# Reading an antibody interface on a muconolactone isomerase domain, one swap at a time

The target is a muconolactone isomerase domain-containing protein from Leptolinea.

Target sequence: MEIENYPVQWNDVDPALLKAEARRVFDLQQADRIRQIHFRQDTKSAVIEWECDTEEEVRNLLDTFPLVQAGLIHFEIIPLIPYSGFNRLFR

Starting antibody, heavy-chain and light-chain variable domains: VH: QVQLQQSGAELVKPGASVKISCKASGYTFIGDYMNWVKQRPGKGLEWIGQINTYYGNTNYNGKFKGKATLTADKSSSTAYMQFSSLTSEDSAVYFCARLEKIGGLLRAYWGQGTTLTVSS VL: DIQMTQTTSSLSASLGDRVSISCRASQDVYKLLNWYQQKPDGTVKLLIHYASKLQSGVPSRFSGSGFGTDYSLTITNLEQEDIATYFCQQYFTPPYTFGAGTKLEIK

Predicted starting complex, target first:
């Protein structure tokens, strides 16, 4: 999953662009591509958990984000694997 | 300063393959998309797809999936579009267009176009 | 796919005129809309991005406006060099579709 980091003056950003971003996120959640999205309390950066088959697919979807297209933010992609620790409970 | 130079006109037979090149010059820091666009007379413009020149990820218009393949050579700043199984419907002018985001600015530069003629 | 409609396919005007070219999206594109100029020799350039932001080097007699589904390109004080076909393109959702174009001719 990816952690967003950016130093942006959000009061100066066009509200229409922020609305477009919110619509993108909403549509991706409705399509079951975004599982969870939160902001970090410290940095206010978005943290997004994706349900996608490949890193390329995630990158393509992130590149459709209006704030990415405007050059205001970028994302780091962190590939994850399922938690395997529960296997220790079963023989 | 950014220039996009496309390969020359192509005349090919139905069923053939063709590869069109698009060479970018003028920038040393490149991580943005190369787009490909089809133009037939009276049909307007169609977005074929895009490739990230740094990461290599691609996104295609569904109409062109399986028809067009986009690749890029980062070291030479050259993008390629390959068509397969050509038909007369593929006769068109094809453009590459570079989309760059530098310091929060969006810039677009277009190649001169490559004419493809598919003739029996 | 988002359909982009330019209902006027060609437009005739006189030098010095003010003309407006309309572009309608089939859904909200949130001002994520470009305007391009294609000259008769086939060369294409970006005039405006984000519905209203003028590209460097483009004369100030070009302007863009709109929001939601309705956008326009306005050219004031029309000059001979403005003979071209003008296309809108949305870049909110792939495929990034274009309007059919509006050809501008000088009487």
């Amino acid at each position: 999953m990816e952690i967003e980091n950016y130093p942006v003056q959000w009061n100066d950003v066009d509200p229409a662009l922020l609305k477009a971003e919110a619509r993108r996120v909403f549509d991706l959640q409705q399509a079951d591509r975004i599982r969870q999205i939160h902001f970090r309390q410290d940095t206010k950066s978005a943290v997004i958990e994706w349900e996608c088959d490949t890193e390329e697919e995630v990158r393509n979807l992130l590149d459709t984000f209006p704030l990415v297209q405007a050059g205001l933010i970028h994302f780091e992609i962190i590939p994850l694997i399922p938690y395997s620790g529960f296997n220790r409970l079963f023989r | 300063q950014v220039q996009l130079q496309q390969s020359g006109a192509e005349l090919v037979k139905p069923g053939a393959s063709v590869k069109i090149s698009c060479k970018a010059s003028g920038y040393t820091f490149i991580g943005d998309y190369m787009n490909w666009v089809k133009q037939r007379p009276g049909k307007g413009l169609e977005w074929i797809g895009q490739i990230n020149t740094y990461y290599g990820n691609t996104n295609y218009n569904g109409k062109f999936k399986g028809k067009a393949t986009l690749t890029a050579d980062k070291s030479s700043s050259t993008a390629y579009m390959q068509f397969s199984s050509l038909t007369s419907e593929d006769s068109a002018v094809y453009f590459c267009a570079r989309l760059e985001k530098i310091g929060g600015l969006l810039r677009a530069y277009w190649g001169q176009g490559t004419t493809l003629t598919v003739s029996s | 796919d988002i359909q982009m409609t330019q209902t006027t396919s060609s437009l005739s005007a006189s030098l010095g005129d003010r003309v407006s070219i309309s572009c309608r999206a089939s859904q909200d594109v949130y001002k994520l809309l470009n305007w391009y100029q294609q000259k008769p020799d086939g060369t294409v350039k970006l005039l405006i991005h984000y519905a209203s932001k003028l590209q460097s080097g483009v004369p100030s007699r070009f302007s863009g406006s709109g929001f939601g589904t309705d956008y326009s390109l306005t050219i004031t004080n029309l000059e001979q060099e403005d003979i071209a076909t003008y296309f809108c393109q949305q870049y909110f959702t792939p495929p990034y579709t274009f309007g059919a174009g509006t050809k501008l001719e000088i009487k």

Every structure and every ranking below was computed by a structure prediction model, and none has been tested in the laboratory. Residues are counted straight along each chain shown, not by an antibody numbering scheme.

## Light-chain CDR3 and heavy-chain CDR2

The first round made two light-chain swaps in CDR3, Tyr91→Met and Thr93→Ile. In the starting design, the backbone of Tyr91 hydrogen-bonded to the target's Gln69, while the side chain of Thr93 hydrogen-bonded to the target's Arg24. The pair came out behind in the prediction, so the starting design remained the working design. The model did not settle on a reliable placement for the variant. One likely factor is that isoleucine's side chain cannot hydrogen-bond to Arg24, but the two swaps were not separated.

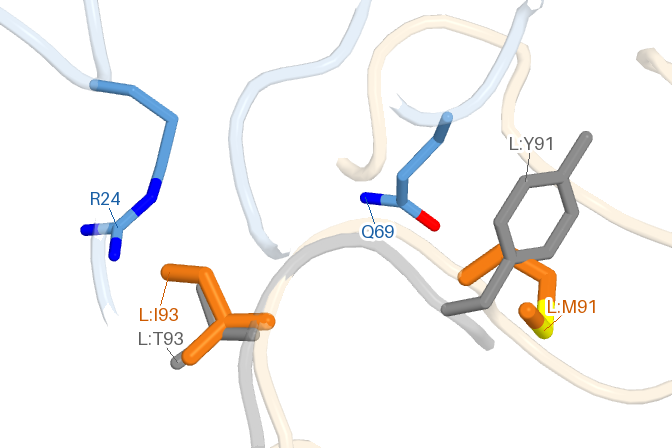
Light-chain Tyr91→Met and Thr93→Ile near the target's Arg24 and Gln69, with old side chains in gray, new ones in orange and target residues in blue. The close-ups each come from a single predicted structure, whose polar contacts are dashed; a bond that most other predictions lack is treated as absent in the text.

The next round paired two heavy-chain swaps, Asn57→Ser in CDR2 and Leu105→Lys in CDR3. Asn57 lay against the target's Glu56 and Arg59 and hydrogen-bonded to Asn60; Leu105 had no lasting contact with the target. The double variant was predicted to weaken binding greatly and was set aside. Its pose was too uncertain to read contacts from. Serine is polar but shorter than asparagine, so it may have reached these neighbors less well, though the lysine could equally have done the harm.

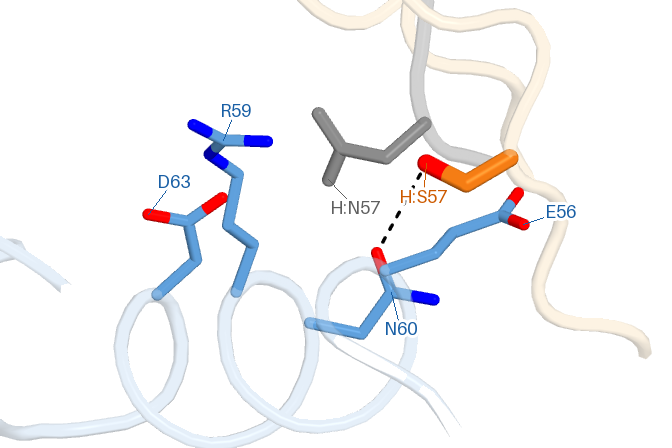
Heavy-chain Asn57→Ser beside the target's Glu56, Arg59, Asn60 and Asp63.

A single light-chain swap followed, Phe92→Trp in CDR3. Phe92 rested on the target's Arg23, Arg24 and Pro66, and its backbone hydrogen-bonded to Arg24. The variant was expected to be a much stronger binder, and it became the working design. Trp92 kept all of those contacts and added Ala20. The larger aromatic surface probably covered more of this patch.

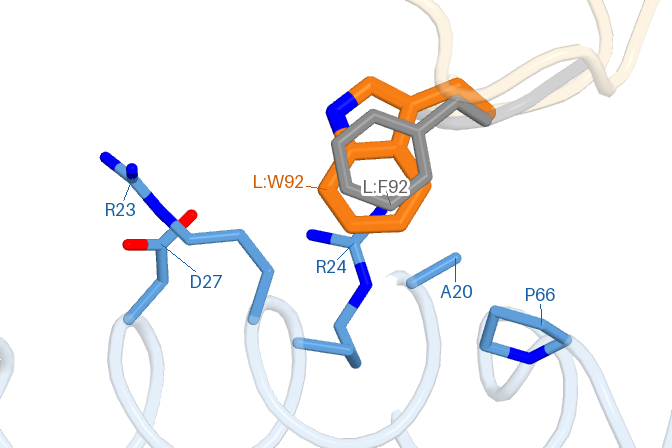
Light-chain Phe92→Trp over the target's Ala20, Arg23, Arg24, Asp27 and Pro66.

Heavy-chain Asn57 was then changed alone, Asn57→Phe. In the working design it touched the target's Glu56 and Arg59 and hydrogen-bonded to both Asn60 and Asp63. The swap scored far below the working design, which stayed in place. No dependable pose emerged. Phenylalanine's side chain cannot hydrogen-bond, a plausible reason for the loss in such polar surroundings.

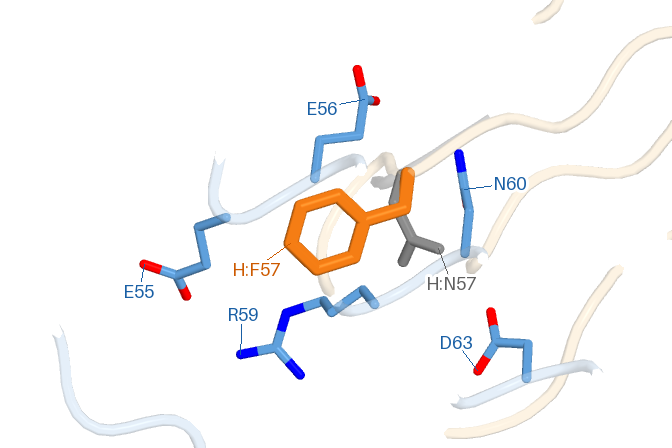
Heavy-chain Asn57→Phe, laid onto the earlier design's pose, near the target's Glu55, Glu56, Arg59, Asn60 and Asp63.

## Heavy-chain CDR3 and its neighbors

Here heavy-chain Lys101→Val was combined with light-chain Tyr91→Thr. Lys101 lay along the target's Gln69 and Gly71. Tyr91 packed against Gln69 and also held it with a backbone hydrogen bond. The prediction put this pair level with the working design, and neither swap was carried forward. Val101 shifted to Ala70 and Gly71, while Thr91 kept the backbone bond and gained a side-chain hydrogen bond to Gln69. Contacts were exchanged rather than clearly won, which may be why the ranking hardly moved.

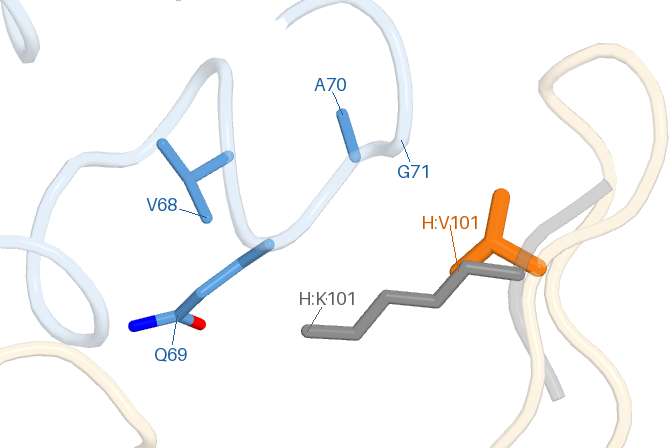
Heavy-chain Lys101→Val beside the target's Val68, Gln69, Ala70 and Gly71.

The following round changed two heavy-chain residues, Tyr55→Arg in CDR2 and Lys101→Glu in CDR3. Tyr55 sat against the target's Arg59, and Lys101 again lay along Gln69 and Gly71. Together the swaps were predicted to weaken binding severely, leaving the working design unchanged. The variant's placement was unreliable. Arginine gives up the aromatic ring that faced Arg59 and puts a second positive charge there, but the round cannot say how much Glu101 contributed.

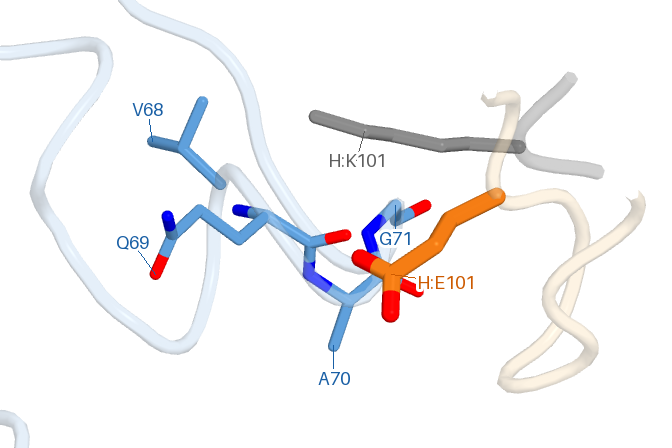
Heavy-chain Lys101→Glu, laid onto the earlier design's pose, near the target's Val68, Gln69, Ala70 and Gly71.

## The CDR1 loops

Heavy-chain Tyr33→Gly was tried alone. Tyr33 packed on the target's Asp63 and hydrogen-bonded to it. Removing the whole side chain left the predicted ranking about where it was, and the working design kept its tyrosine. Gly33 had no lasting contact with the target. The lost contacts would suggest a penalty, so they do not explain this result.

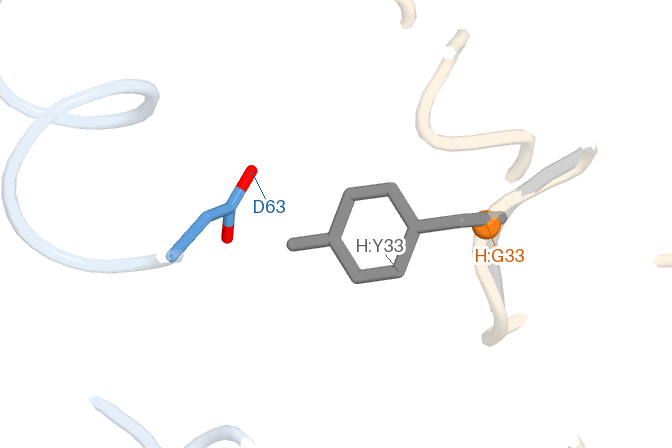
Heavy-chain Tyr33→Gly beside the target's Asp63.

Both chains changed in the next round: heavy-chain Ile30→Asn and light-chain Leu32→Val. Ile30 had no steady partner on the target, whereas Leu32 rested on Pro66. The pair came out far behind in the prediction and was dropped. There was no trustworthy pose to compare. Valine is still greasy but smaller than leucine, so it may have filled the space by Pro66 less well; the polar Asn30 is also a suspect.

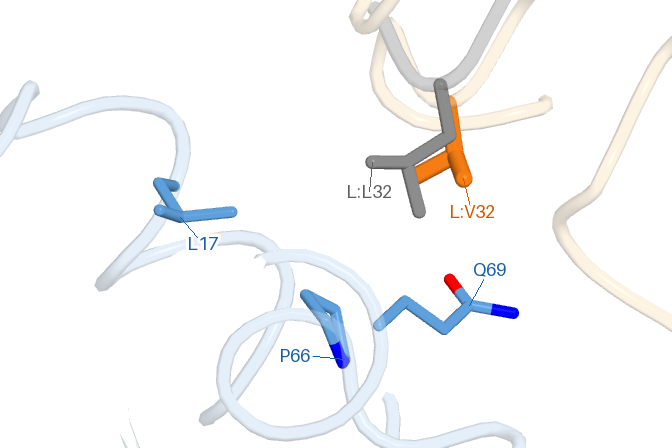
Light-chain Leu32→Val near the target's Leu17, Pro66 and Gln69.

## Both sides of the interface

Heavy-chain Tyr55, the residue against the target's Arg59, now changed by itself, Tyr55→Asn. This one swap was expected to make a far weaker binder, so Tyr55 stayed. The model again gave no firm pose. Asparagine is smaller and has no aromatic ring to set against Arg59, which probably matters here.

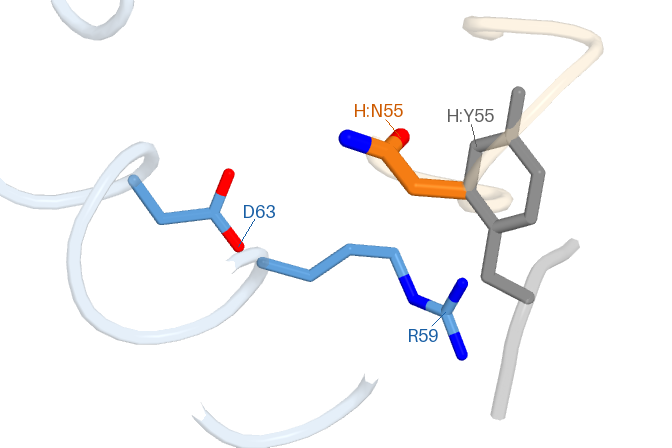
Heavy-chain Tyr55→Asn near the target's Arg59 and Asp63.

Next came heavy-chain Ile102→His with light-chain Thr93→Asn, both in CDR3 loops. Ile102 made no steady contact, and Thr93 hydrogen-bonded to the target's Arg24. The pair scored above the working design and replaced it. Asn93 preserved the bond to Arg24, His102 made only marginal contact with Ala70 and Gly71, and the backbone of heavy-chain Gly103 gained a hydrogen bond with the backbone of Gly71. That added bond may have helped, but the credit cannot be divided between the swaps.

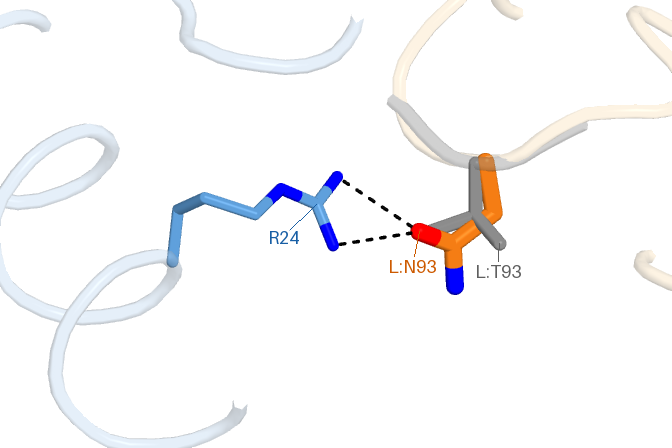
Light-chain Thr93→Asn beside the target's Arg24.

Heavy-chain Thr58→Lys and light-chain Leu32→Glu were tested together. Thr58 used its backbone to hydrogen-bond to the target's Glu56 and Asn60, and Leu32 packed on Pro66. Binding was predicted to weaken greatly, and neither swap was kept. The pose was not dependable. Glutamate puts a charge where a greasy side chain had met Pro66, a likely but unproven part of the problem.

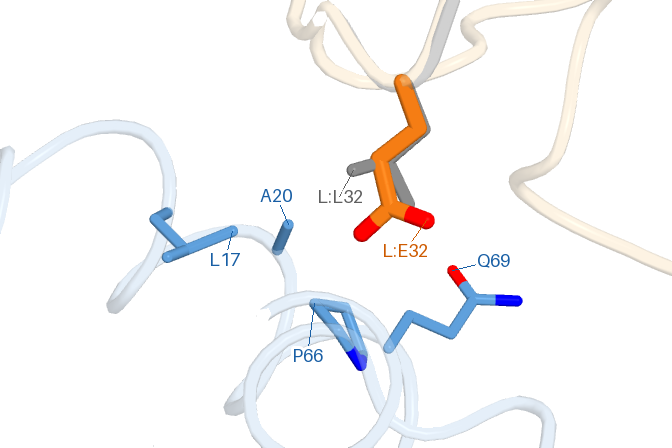
Light-chain Leu32→Glu, laid onto the earlier design's pose, near the target's Leu17, Ala20, Pro66 and Gln69.

Two heavy-chain CDR2 positions then changed at once, Tyr55→Glu and Asn57→Tyr. Tyr55 still faced the target's Arg59, and Asn57 still touched Glu56 and Arg59 while hydrogen-bonding to Asn60 and Asp63. The double variant landed far below the working design in the prediction, which therefore stood. No clear pose resulted. Glu55 carries a charge opposite to Arg59's, yet that did not rescue the pair, perhaps because the aromatic ring was gone.

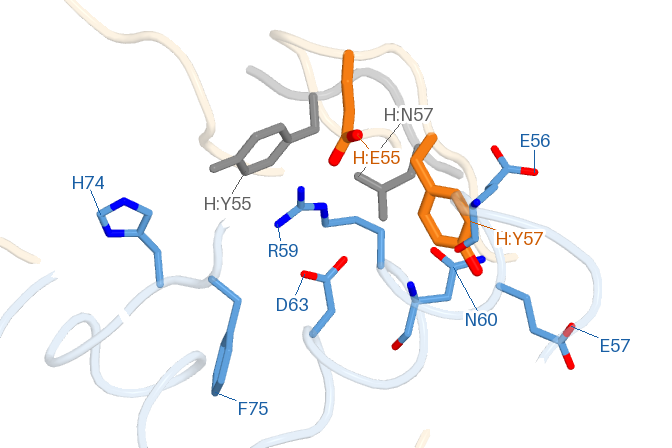
Heavy-chain Tyr55→Glu and Asn57→Tyr, laid onto the earlier design's pose, near the target's Glu56, Glu57, Arg59, Asn60, Asp63, His74 and Phe75.

## Light-chain CDR3 and the heavy-chain loops

This round swapped light-chain Trp92→Ile and Tyr96→Phe. Trp92 covered the target's Ala20, Arg23, Arg24 and Pro66, with a backbone hydrogen bond to Arg24; Tyr96 hydrogen-bonded to Gln69. The result was expected to be a much weaker binder, and both original residues stayed. Ile92 retained only Pro66, and Phe96 packed on Gln69 without the hydrogen bond. Heavy-chain Lys101 did gain a hydrogen bond to Gln69, but that evidently did not compensate. The smaller, non-aromatic Ile92 probably left much of the patch uncovered, though Phe96 may share the blame.

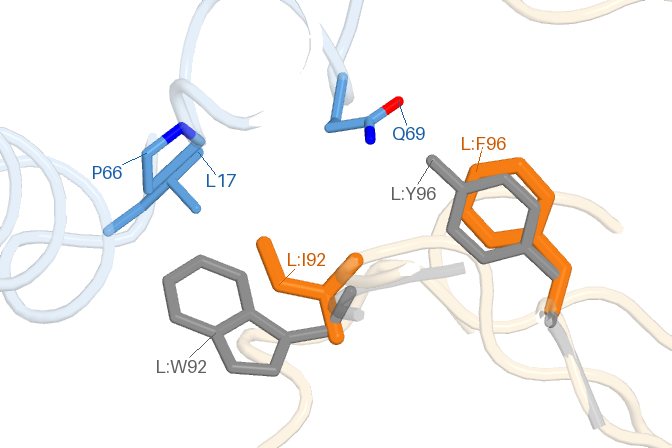
Light-chain Trp92→Ile and Tyr96→Phe near the target's Leu17, Pro66 and Gln69, with the old binder laid onto the new pose.

Heavy-chain Tyr33→Asn and Thr58→Asp were paired next. Tyr33 packed on and hydrogen-bonded to the target's Asp63, and the backbone of Thr58 bonded to Glu56 and Asn60. The pair fell behind in the prediction and was not adopted. Asn33 kept its hydrogen bond but not the packing; Asp58 kept the bond to Asn60 but not the one to Glu56. Gly103 also lost its backbone bond with Gly71. Negative Asp58 may have been repelled by negative Glu56, although Asn33 could have contributed.

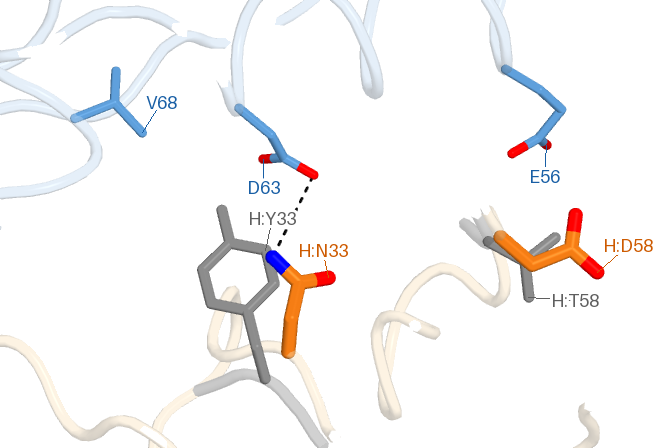
Heavy-chain Thr58→Asp and Tyr33→Asn near the target's Glu56, Asp63 and Val68.

Heavy-chain CDR3 then took two swaps, Leu99→Trp and Gly103→Leu. Leu99 had no steady contact with the target, while Gly103 shared a backbone-to-backbone hydrogen bond with Gly71. The pair was predicted to strengthen binding and became the working design. Leu103 kept that bond and packed on the target's Tyr6. Lys101 gained a hydrogen bond to Gln69, and Leu105 a backbone-to-backbone one with Ala70. Leucine's greasy side chain, absent in glycine, plausibly accounts for the Tyr6 contact; Trp99 still touched nothing steadily, and its share is unknown.

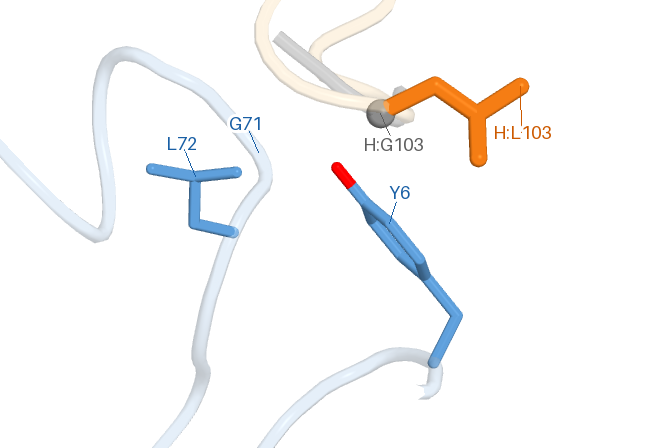
Heavy-chain Gly103→Leu near the target's Tyr6, Gly71 and Leu72.

That was the last round, and its design was the overall best, predicted to bind far more strongly than the start. It carried light-chain Phe92→Trp and Thr93→Asn with heavy-chain Leu99→Trp, Ile102→His and Gly103→Leu.

Final design, heavy-chain and light-chain variable domains: VH: QVQLQQSGAELVKPGASVKISCKASGYTFIGDYMNWVKQRPGKGLEWIGQINTYYGNTNYNGKFKGKATLTADKSSSTAYMQFSSLTSEDSAVYFCARWEKHLGLLRAYWGQGTTLTVSS VL: DIQMTQTTSSLSASLGDRVSISCRASQDVYKLLNWYQQKPDGTVKLLIHYASKLQSGVPSRFSGSGFGTDYSLTITNLEQEDIATYFCQQYWNPPYTFGAGTKLEIK

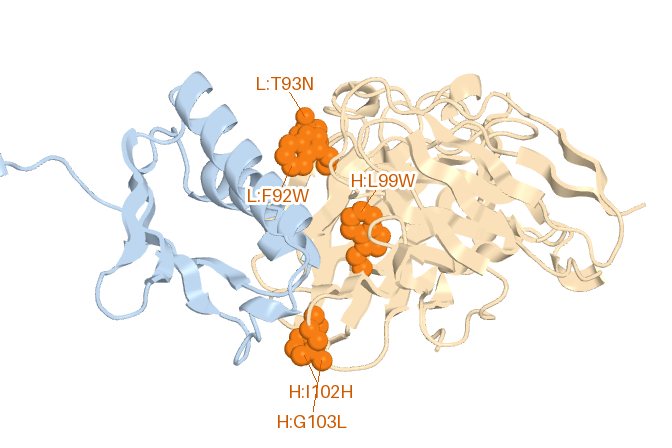
The whole final complex, with the target in pale blue, the binder in pale orange and the side chains that differ from the start as orange spheres.

## What this target wants from a binder

The predictions favored a broad aromatic side chain at light-chain 92, over the target's Ala20, Arg23, Arg24 and Pro66. Tryptophan beat phenylalanine in a clean comparison, and isoleucine fared badly, though alongside another swap. Next to it, light-chain 93 favored a side chain able to hydrogen-bond to Arg24, as threonine and asparagine did.

On the heavy chain, Tyr55 against Arg59 looked hard to replace: asparagine failed alone, and arginine and glutamate failed in pairs. Asn57 suited its polar surroundings. Phenylalanine failed there alone, and serine and tyrosine in pairs, so polarity by itself did not seem to be enough. At light-chain 32, leucine against Pro66 was favored over valine and glutamate, with the caution that both were tested in company.

Other positions gave more room or less certainty. Heavy-chain Tyr33 could become glycine at little predicted cost. Lysine or valine seemed tolerable at heavy-chain 101, while glutamate appeared only in a failed pair. Charged replacements at heavy-chain 58 also came only in losing pairs. Leucine at heavy-chain 103 looked promising for reaching Tyr6 while keeping the backbone bond with Gly71, but it was never tested without Trp99. Light-chain Lys31 and Tyr50, which both engaged Asp14, were never varied, so their importance remains open.

For this target, then, the predictions favored keeping aromatic rings near the arginines, a greasy side chain on Pro66 and hydrogen-bonding groups where the surface is polar, and avoiding swaps that strip these away.